# Shaping a minibinder against a bacterial peptidase M15C domain

A phenylalanine on one of the target's helices marks this site, with nonpolar side chains close by and arginines and glutamates around them. The target is a bacterial peptidase M15C domain-containing protein, and the binder is a 78-residue minibinder. All structures and binding effects here are computed, and none is measured.

Target: MRLGRKQEIFSRCLAQLLVFAHSRGYEVRVGEVERSRAEAKRKGFANSNHTRRLAADLHLFRGGKYLSATRDHRELGEFWEGLSGEWDGEAVECCWGGRFSDGNHYSVGHRGVK

Starting binder: SRKKKKRLLKLLRKIRREVKKDPNSPKSRELLEALAGSPELQQFLISVILDFGAAGLSSENREFFELFKALNQFKRAN

The two are predicted to dock like this:
Amino acid sequence: MRLGRKQEIFSRCLAQLLVFAHSRGYEVRVGEVERSRAEAKRKGFANSNHTRRLAADLHLFRGGKYLSATRDHRELGEFWEGLSGEWDGEAVECCWGGRFSDGNHYSVGHRGVK
Amino acid sequence: SRKKKKRLLKLLRKIRREVKKDPNSPKSRELLEALAGSPELQQFLISVILDFGAAGLSSENREFFELFKALNQFKRAN
Repeated sequence: MRLGRKQEIFSRCLAQLLVFAHSRGYEVRVGEVERSRAEAKRKGFANSNHTRRLAADLHLFRGGKYLSATRDHRELGEFWEGLSGEWDGEAVECCWGGRFSDGNHYSVGHRGVK
Repeated sequence: SRKKKKRLLKLLRKIRREVKKDPNSPKSRELLEALAGSPELQQFLISVILDFGAAGLSSENREFFELFKALNQFKRAN
């Protein structure tokens, strides 16, 4: 699947996630989406999906409180992962960072990178 | 079509009831396997979760999300 199509699918999945989050009483501030290769390298992950616009960090709030723990994201993470499936006849993996200690990270998998 | 959506919703409610009773029963596993094998029904389940949430139907929305989680767990295990 072409990278541009994965980026379109990512944004379609993100739209659904935001609707879901609001329906569950969350407020979301969309954090970093695109990260330069230089910045990804400085953060120790030069091959980050943020460099391909296939990831977003979401900052989650409820009742005016910032929710920073990985477990606070679990409901959203599980919804996100469930959007994995076939798009245009090809498998697309929606990856939640809570599975690898990065609880605010939501991405589409690319060539083995989550 | 409105008629097809009503039929699919009736089917999802049936699956939800059986899976809620016992997600590990032979009947529930059969139904989850059928659901996992139908991209159309999976997409419809997602749309139902989003539509019921937006409409403020919180009880039914939460129960459909439990079905969605059970399906995802089933797919990972199989």

Every candidate carries mutations in the binder and is compared with the reference, the best design so far.

## Helix 3 and the charged rim

Does binding survive leucine 50 to alanine, together with alanine 54 to glutamate?

Prediction: No, it weakens. Leu50 lies against the target's Gln16, Val19, Phe20 and Phe79, whereas alanine reaches only the phenylalanines. Glu54 finds no lasting partner, and the binder's Arg76 loses its salt bridge to target Glu81. Poorer packing is a plausible cause, though either mutation could contribute.

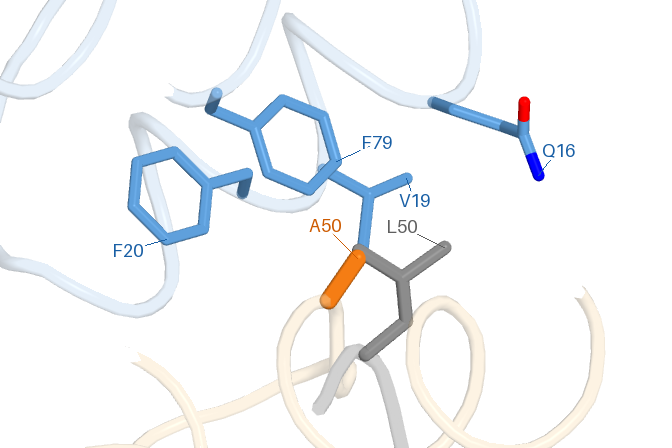
Leucine 50 to alanine beside Gln16, Val19, Phe20 and Phe79, with the old side chain gray, the new one orange and target residues blue. Dashes in these pictures mark polar contacts in a single prediction; the text goes by what most predictions agree on, which may be fewer bonds.

If glutamate 40 became aspartate, would you call the result a stronger or weaker binder?

Prediction: Neither; it is comparable to before. Both acids lack a steady contact with the target, so shortening this helix 3 side chain probably matters little.

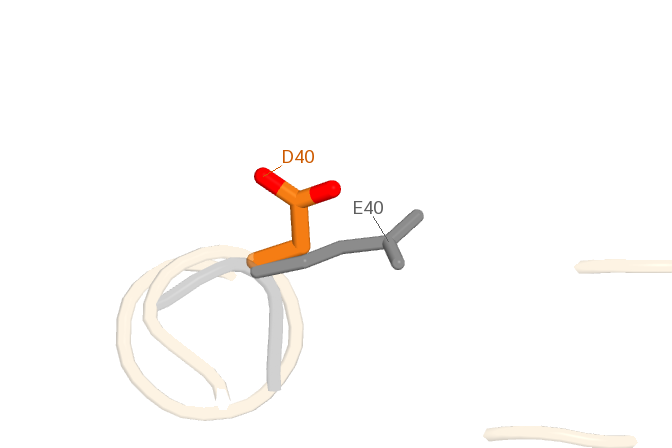
Glutamate 40 to aspartate, with no target residue close enough to draw.

Is there any binding benefit from arginine 76 to lysine?

Prediction: No benefit, no harm. On helix 4, lysine keeps the salt bridge to the target's Glu81 and still sits near its like-charged Arg99. Either positive side chain appears to serve, and the reference keeps arginine.

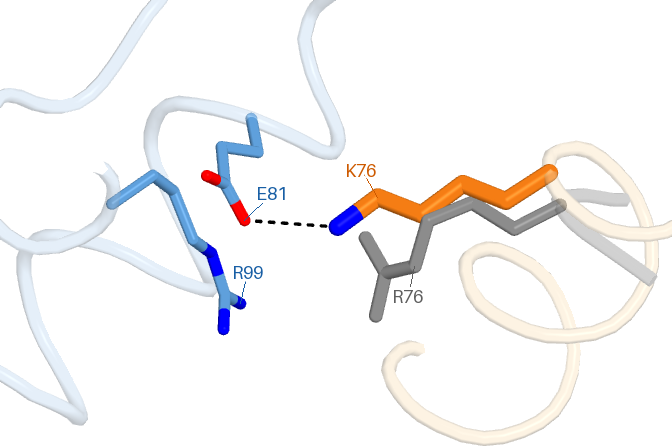
Arginine 76 to lysine near the target's Glu81 and Arg99.

Does leucine 50 to isoleucine make this a better binder?

Prediction: No, a worse one. Isoleucine still meets the target's Gln16, Val19 and Phe79 but misses Phe20. It matches leucine in size while branching nearer the backbone, which suggests that shape matters here.

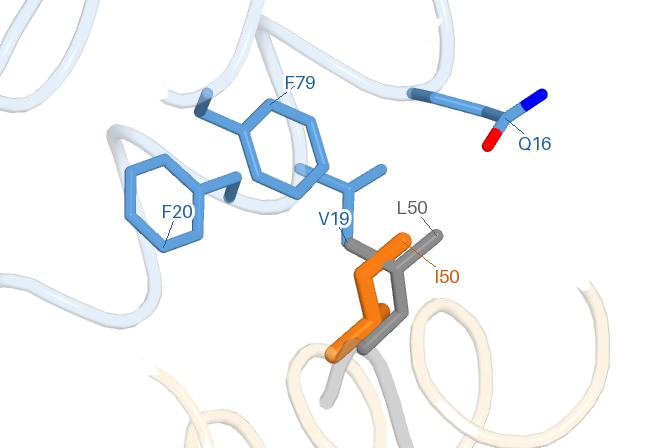
Leucine 50 to isoleucine among the target's Gln16, Val19, Phe20 and Phe79.

## Along helix 4

Does binding come through phenylalanine 68 to methionine intact?

Prediction: Yes, and it improves. Methionine covers the target's Phe79 and Gly82, as the ring did. Elsewhere, the binder's Pro39, Ile49 and Phe65 gain contacts with target Glu86, Phe79 and Glu78 respectively, although Phe65 leaves Arg24. A flexible side chain may let the surfaces settle together. This candidate becomes the reference.

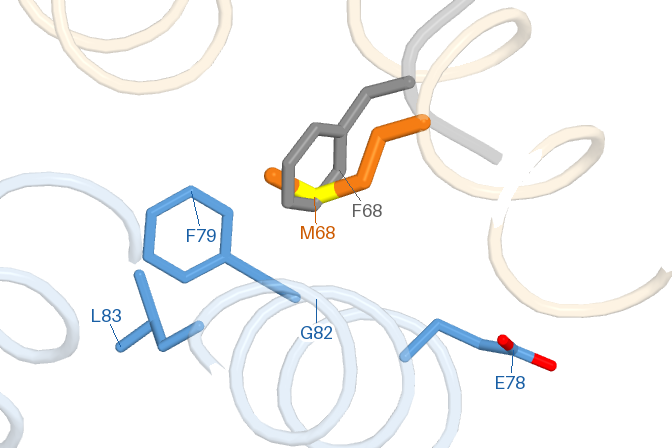
Phenylalanine 68 to methionine by the target's Glu78, Phe79, Gly82 and Leu83.

Would asparagine 61 to alanine, with phenylalanine 65 to tryptophan, give a stronger or weaker binder?

Prediction: Much weaker. Alanine gives up Asn61's hydrogen bond to target Arg24. Tryptophan retains the old ring's contacts and adds a hydrogen bond to target Glu75, but the binder shifts, losing contacts that include Arg76's salt bridge to target Glu81. The extra bulk, the missing bond or both could be responsible.

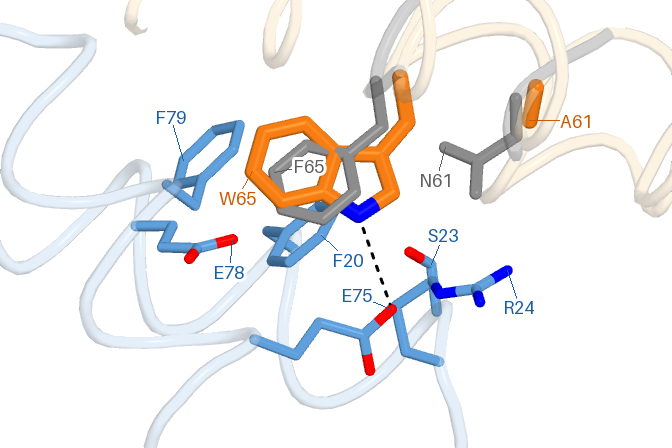
Asparagine 61 to alanine and phenylalanine 65 to tryptophan near the target's Phe20, Arg24, Glu75 and Phe79.

Does arginine 76 to glycine bring any binding benefit?

Prediction: None. It is a liability. In the current reference, Arg76 forms salt bridges with the target's Glu78 and Glu81, and glycine has no side chain to replace them. That loss apparently outweighs any relief from target Arg99's charge, and glycine may also loosen the helix.

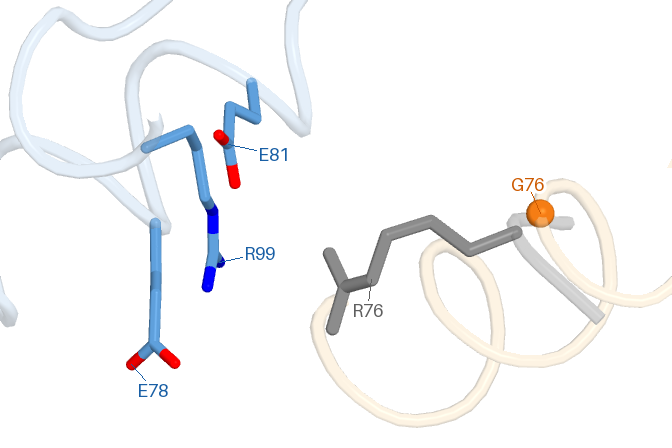
Arginine 76 to glycine near the target's Glu78, Glu81 and Arg99.

Do glutamine 43 to arginine and asparagine 72 to histidine make a better binder?

Prediction: No, a far worse one. Position 43 only grazes target Glu86, before and after. Histidine trades Asn72's hydrogen bond to the backbone of target Glu78 for packing against Glu81, and the binder's Ile49 leaves target Phe79. The lost bond is a suspect, but neither mutation is tested alone.

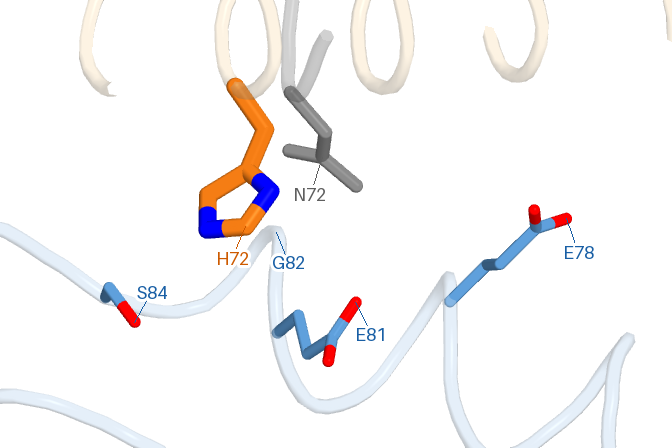
Asparagine 72 to histidine beside the target's Glu78, Glu81, Gly82 and Ser84.

Does binding hold up under asparagine 61 to tyrosine plus arginine 76 to methionine?

Prediction: No, it weakens greatly. Tyrosine replaces the hydrogen bond to target Arg24 with one to Glu75, and rests against Phe20 and Arg24. Neutral methionine forfeits both of Arg76's salt bridges. The binder's Lys69 gains a salt bridge to target Glu78, while Asn72 loses its backbone bond there. The glycine result implicates position 76, but tyrosine may share the blame.

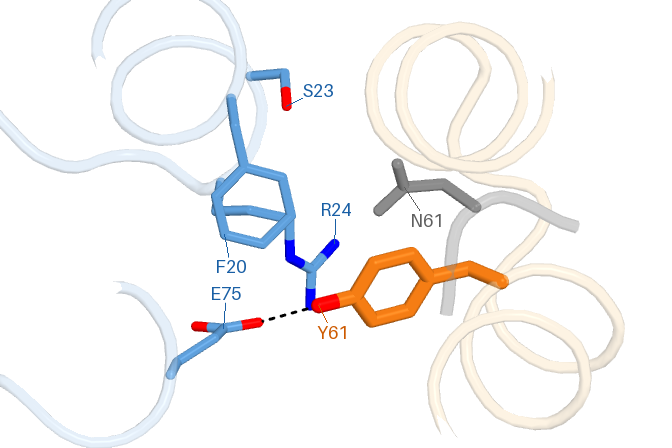
Asparagine 61 to tyrosine near the target's Phe20, Ser23, Arg24 and Glu75.

## The nonpolar patch and the target's Arg24

If leucine 50 became glutamate, would the binder be stronger or weaker?

Prediction: Far weaker. The candidate has no reliable modelled placement, so its contacts cannot be read. Burying a charge against the target's Val19, Phe20 and Phe79 would be costly, which is the likely explanation.

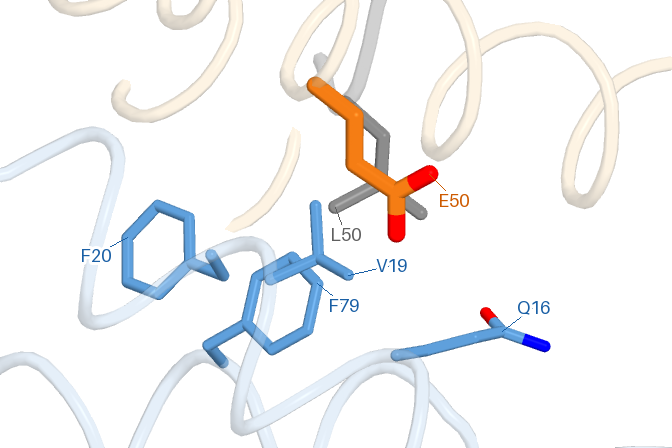
Leucine 50 to glutamate with the target's Gln16, Val19, Phe20 and Phe79.

Is anything gained in binding from arginine 62 to lysine?

Prediction: Nothing gained, nothing lost. Arg62, on helix 4, sits close to the like-charged target Arg24. Lysine only brushes that residue, but it remains positive and adds no attraction. The reference stands.

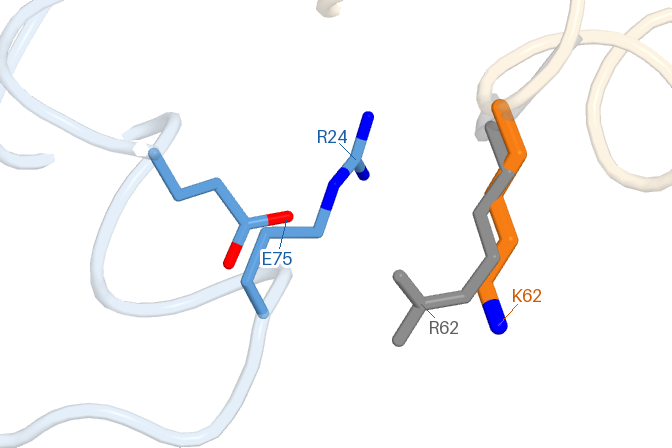
Arginine 62 to lysine near the target's Arg24 and Glu75.

Does leucine 50 to tryptophan improve this binder?

Prediction: No, it makes it much worse. The model cannot place this candidate on the target with confidence. Tryptophan is hydrophobic, but its double ring is probably too large for the space leucine fills.

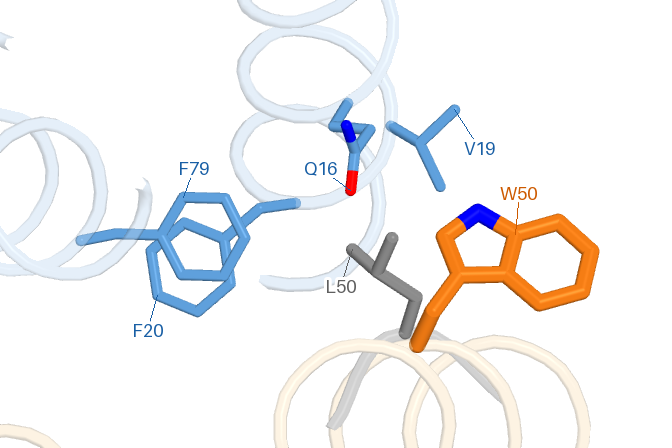
Leucine 50 to tryptophan, laid onto the earlier design's pose, with the target's Gln16, Val19, Phe20 and Phe79.

Does binding survive arginine 62 to leucine intact?

Prediction: No, it weakens. Leucine removes the like charge and leans on target Arg24, and the binder's Phe52 and Leu57 pick up contacts nearby. However, binder Asn61 loses its hydrogen bond to Arg24, and Leu50 slips off target Val19. Those losses seem to cost more than the new packing returns.

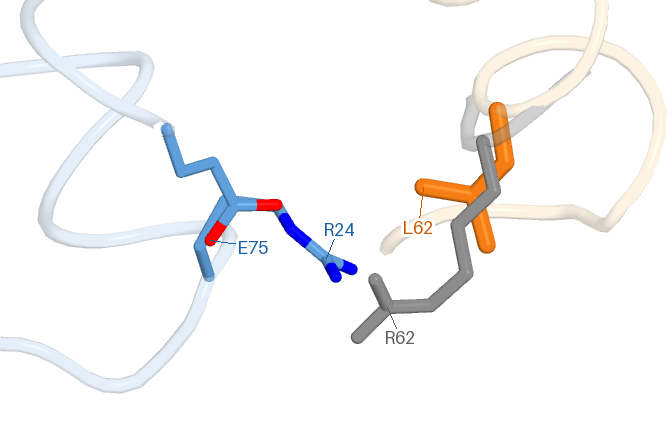
Arginine 62 to leucine near the target's Arg24 and Glu75.

## Around the target's Val19, Arg24 and Phe79

Would you call the binder stronger or weaker after alanine 54 to glutamine?

Prediction: Stronger. Alanine, on helix 3, scarcely reaches the target's Ser23, while the longer glutamine lies against Val19, apparently extending the packing beside binder Leu50. The similarly sized glutamate made no steady contact earlier, though it was charged and came with a second mutation. Gln54 joins the reference.

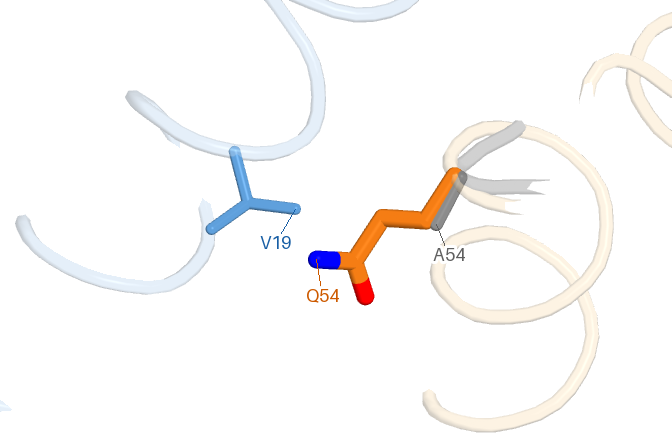
Alanine 54 to glutamine beside the target's Val19.

Is there any binding benefit from arginine 62 to aspartate, with lysine 75 to arginine?

Prediction: Yes, there is a benefit. Aspartate turns the like-charge encounter with target Arg24 into a salt bridge. Where the binder's Lys75 only skimmed target Ser84, arginine hydrogen-bonds to its backbone. Binder Gln42 also gains bonds to the backbone of target Gly82 and Ser84. Both mutations look helpful, but their shares cannot be separated, and both enter the reference.

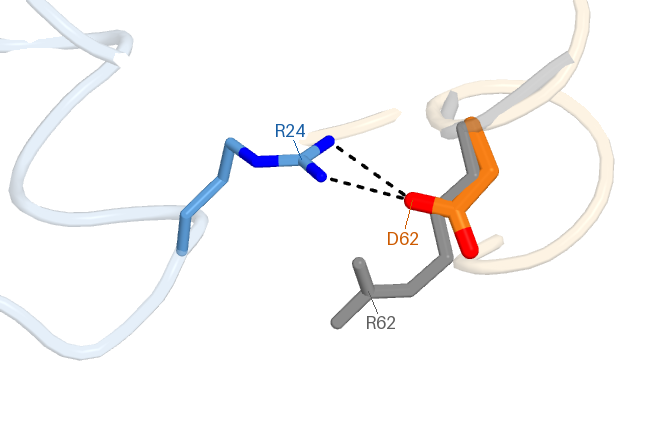
Arginine 62 to aspartate beside the target's Arg24.

Does phenylalanine 65 to glutamine make this a better binder?

Prediction: No, a far worse one. In this reference, Phe65 spans the target's Phe20, Arg24, Glu75, Glu78 and Phe79. Glutamine keeps only Phe20, and binder Arg76 loses its salt bridge to target Glu78. A slender polar side chain seems unable to replace the broad ring.

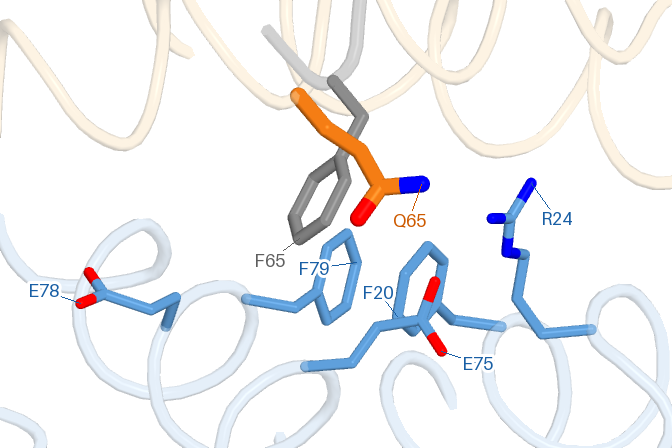
Phenylalanine 65 to glutamine among the target's Phe20, Arg24, Glu75, Glu78 and Phe79.

Does binding withstand phenylalanine 65 to leucine?

Prediction: No, it weakens sharply. Like glutamine, leucine reaches only target Phe20, and the same salt bridge disappears. Hydrophobicity alone appears insufficient without the ring's reach and flat shape.

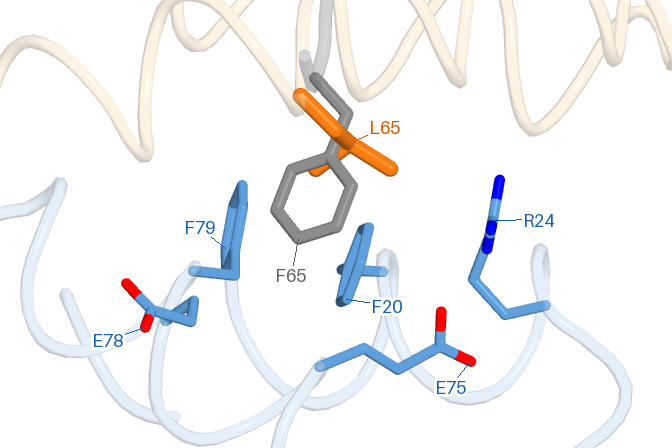
Phenylalanine 65 to leucine among the target's Phe20, Arg24, Glu75, Glu78 and Phe79.

## What the target wants from a binder

The best design combines alanine 54 to glutamine, arginine 62 to aspartate, phenylalanine 68 to methionine and lysine 75 to arginine. It is predicted to bind far better than the start, with a confidently modelled interface.

Final binder: SRKKKKRLLKLLRKIRREVKKDPNSPKSRELLEALAGSPELQQFLISVILDFGQAGLSSENDEFFELMKALNQFRRAN

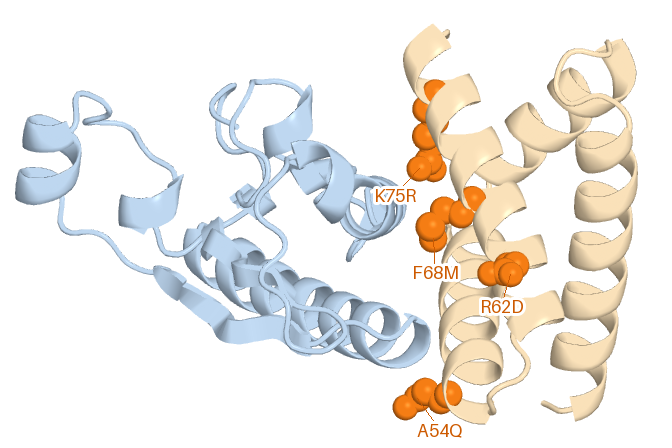
The final complex, with the target pale blue, the binder pale orange and side chains that differ from the start as orange spheres.

The predictions favor a closely fitted nonpolar core over the target's Val19, Phe20 and Phe79. On the binder, that means leucine at 50 and phenylalanine at 65, supported by flexible methionine at 68 and glutamine at 54. The binder's Ile46 and Ile49 add packing but are never varied.

Around the core, they favor a positive residue at binder position 76, facing target Glu78 and Glu81, and the pairing of binder Asp62 and Arg75, which meet target Arg24 and Ser84 respectively. The binder's hydrogen-bonding Asn61 and Asn72 look worth keeping, although each is replaced only alongside another mutation.

The predictions disfavor bulk, charge or branching near the backbone at binder position 50, smaller side chains at 65, leucine at 62, and loss of the positive charge at 76.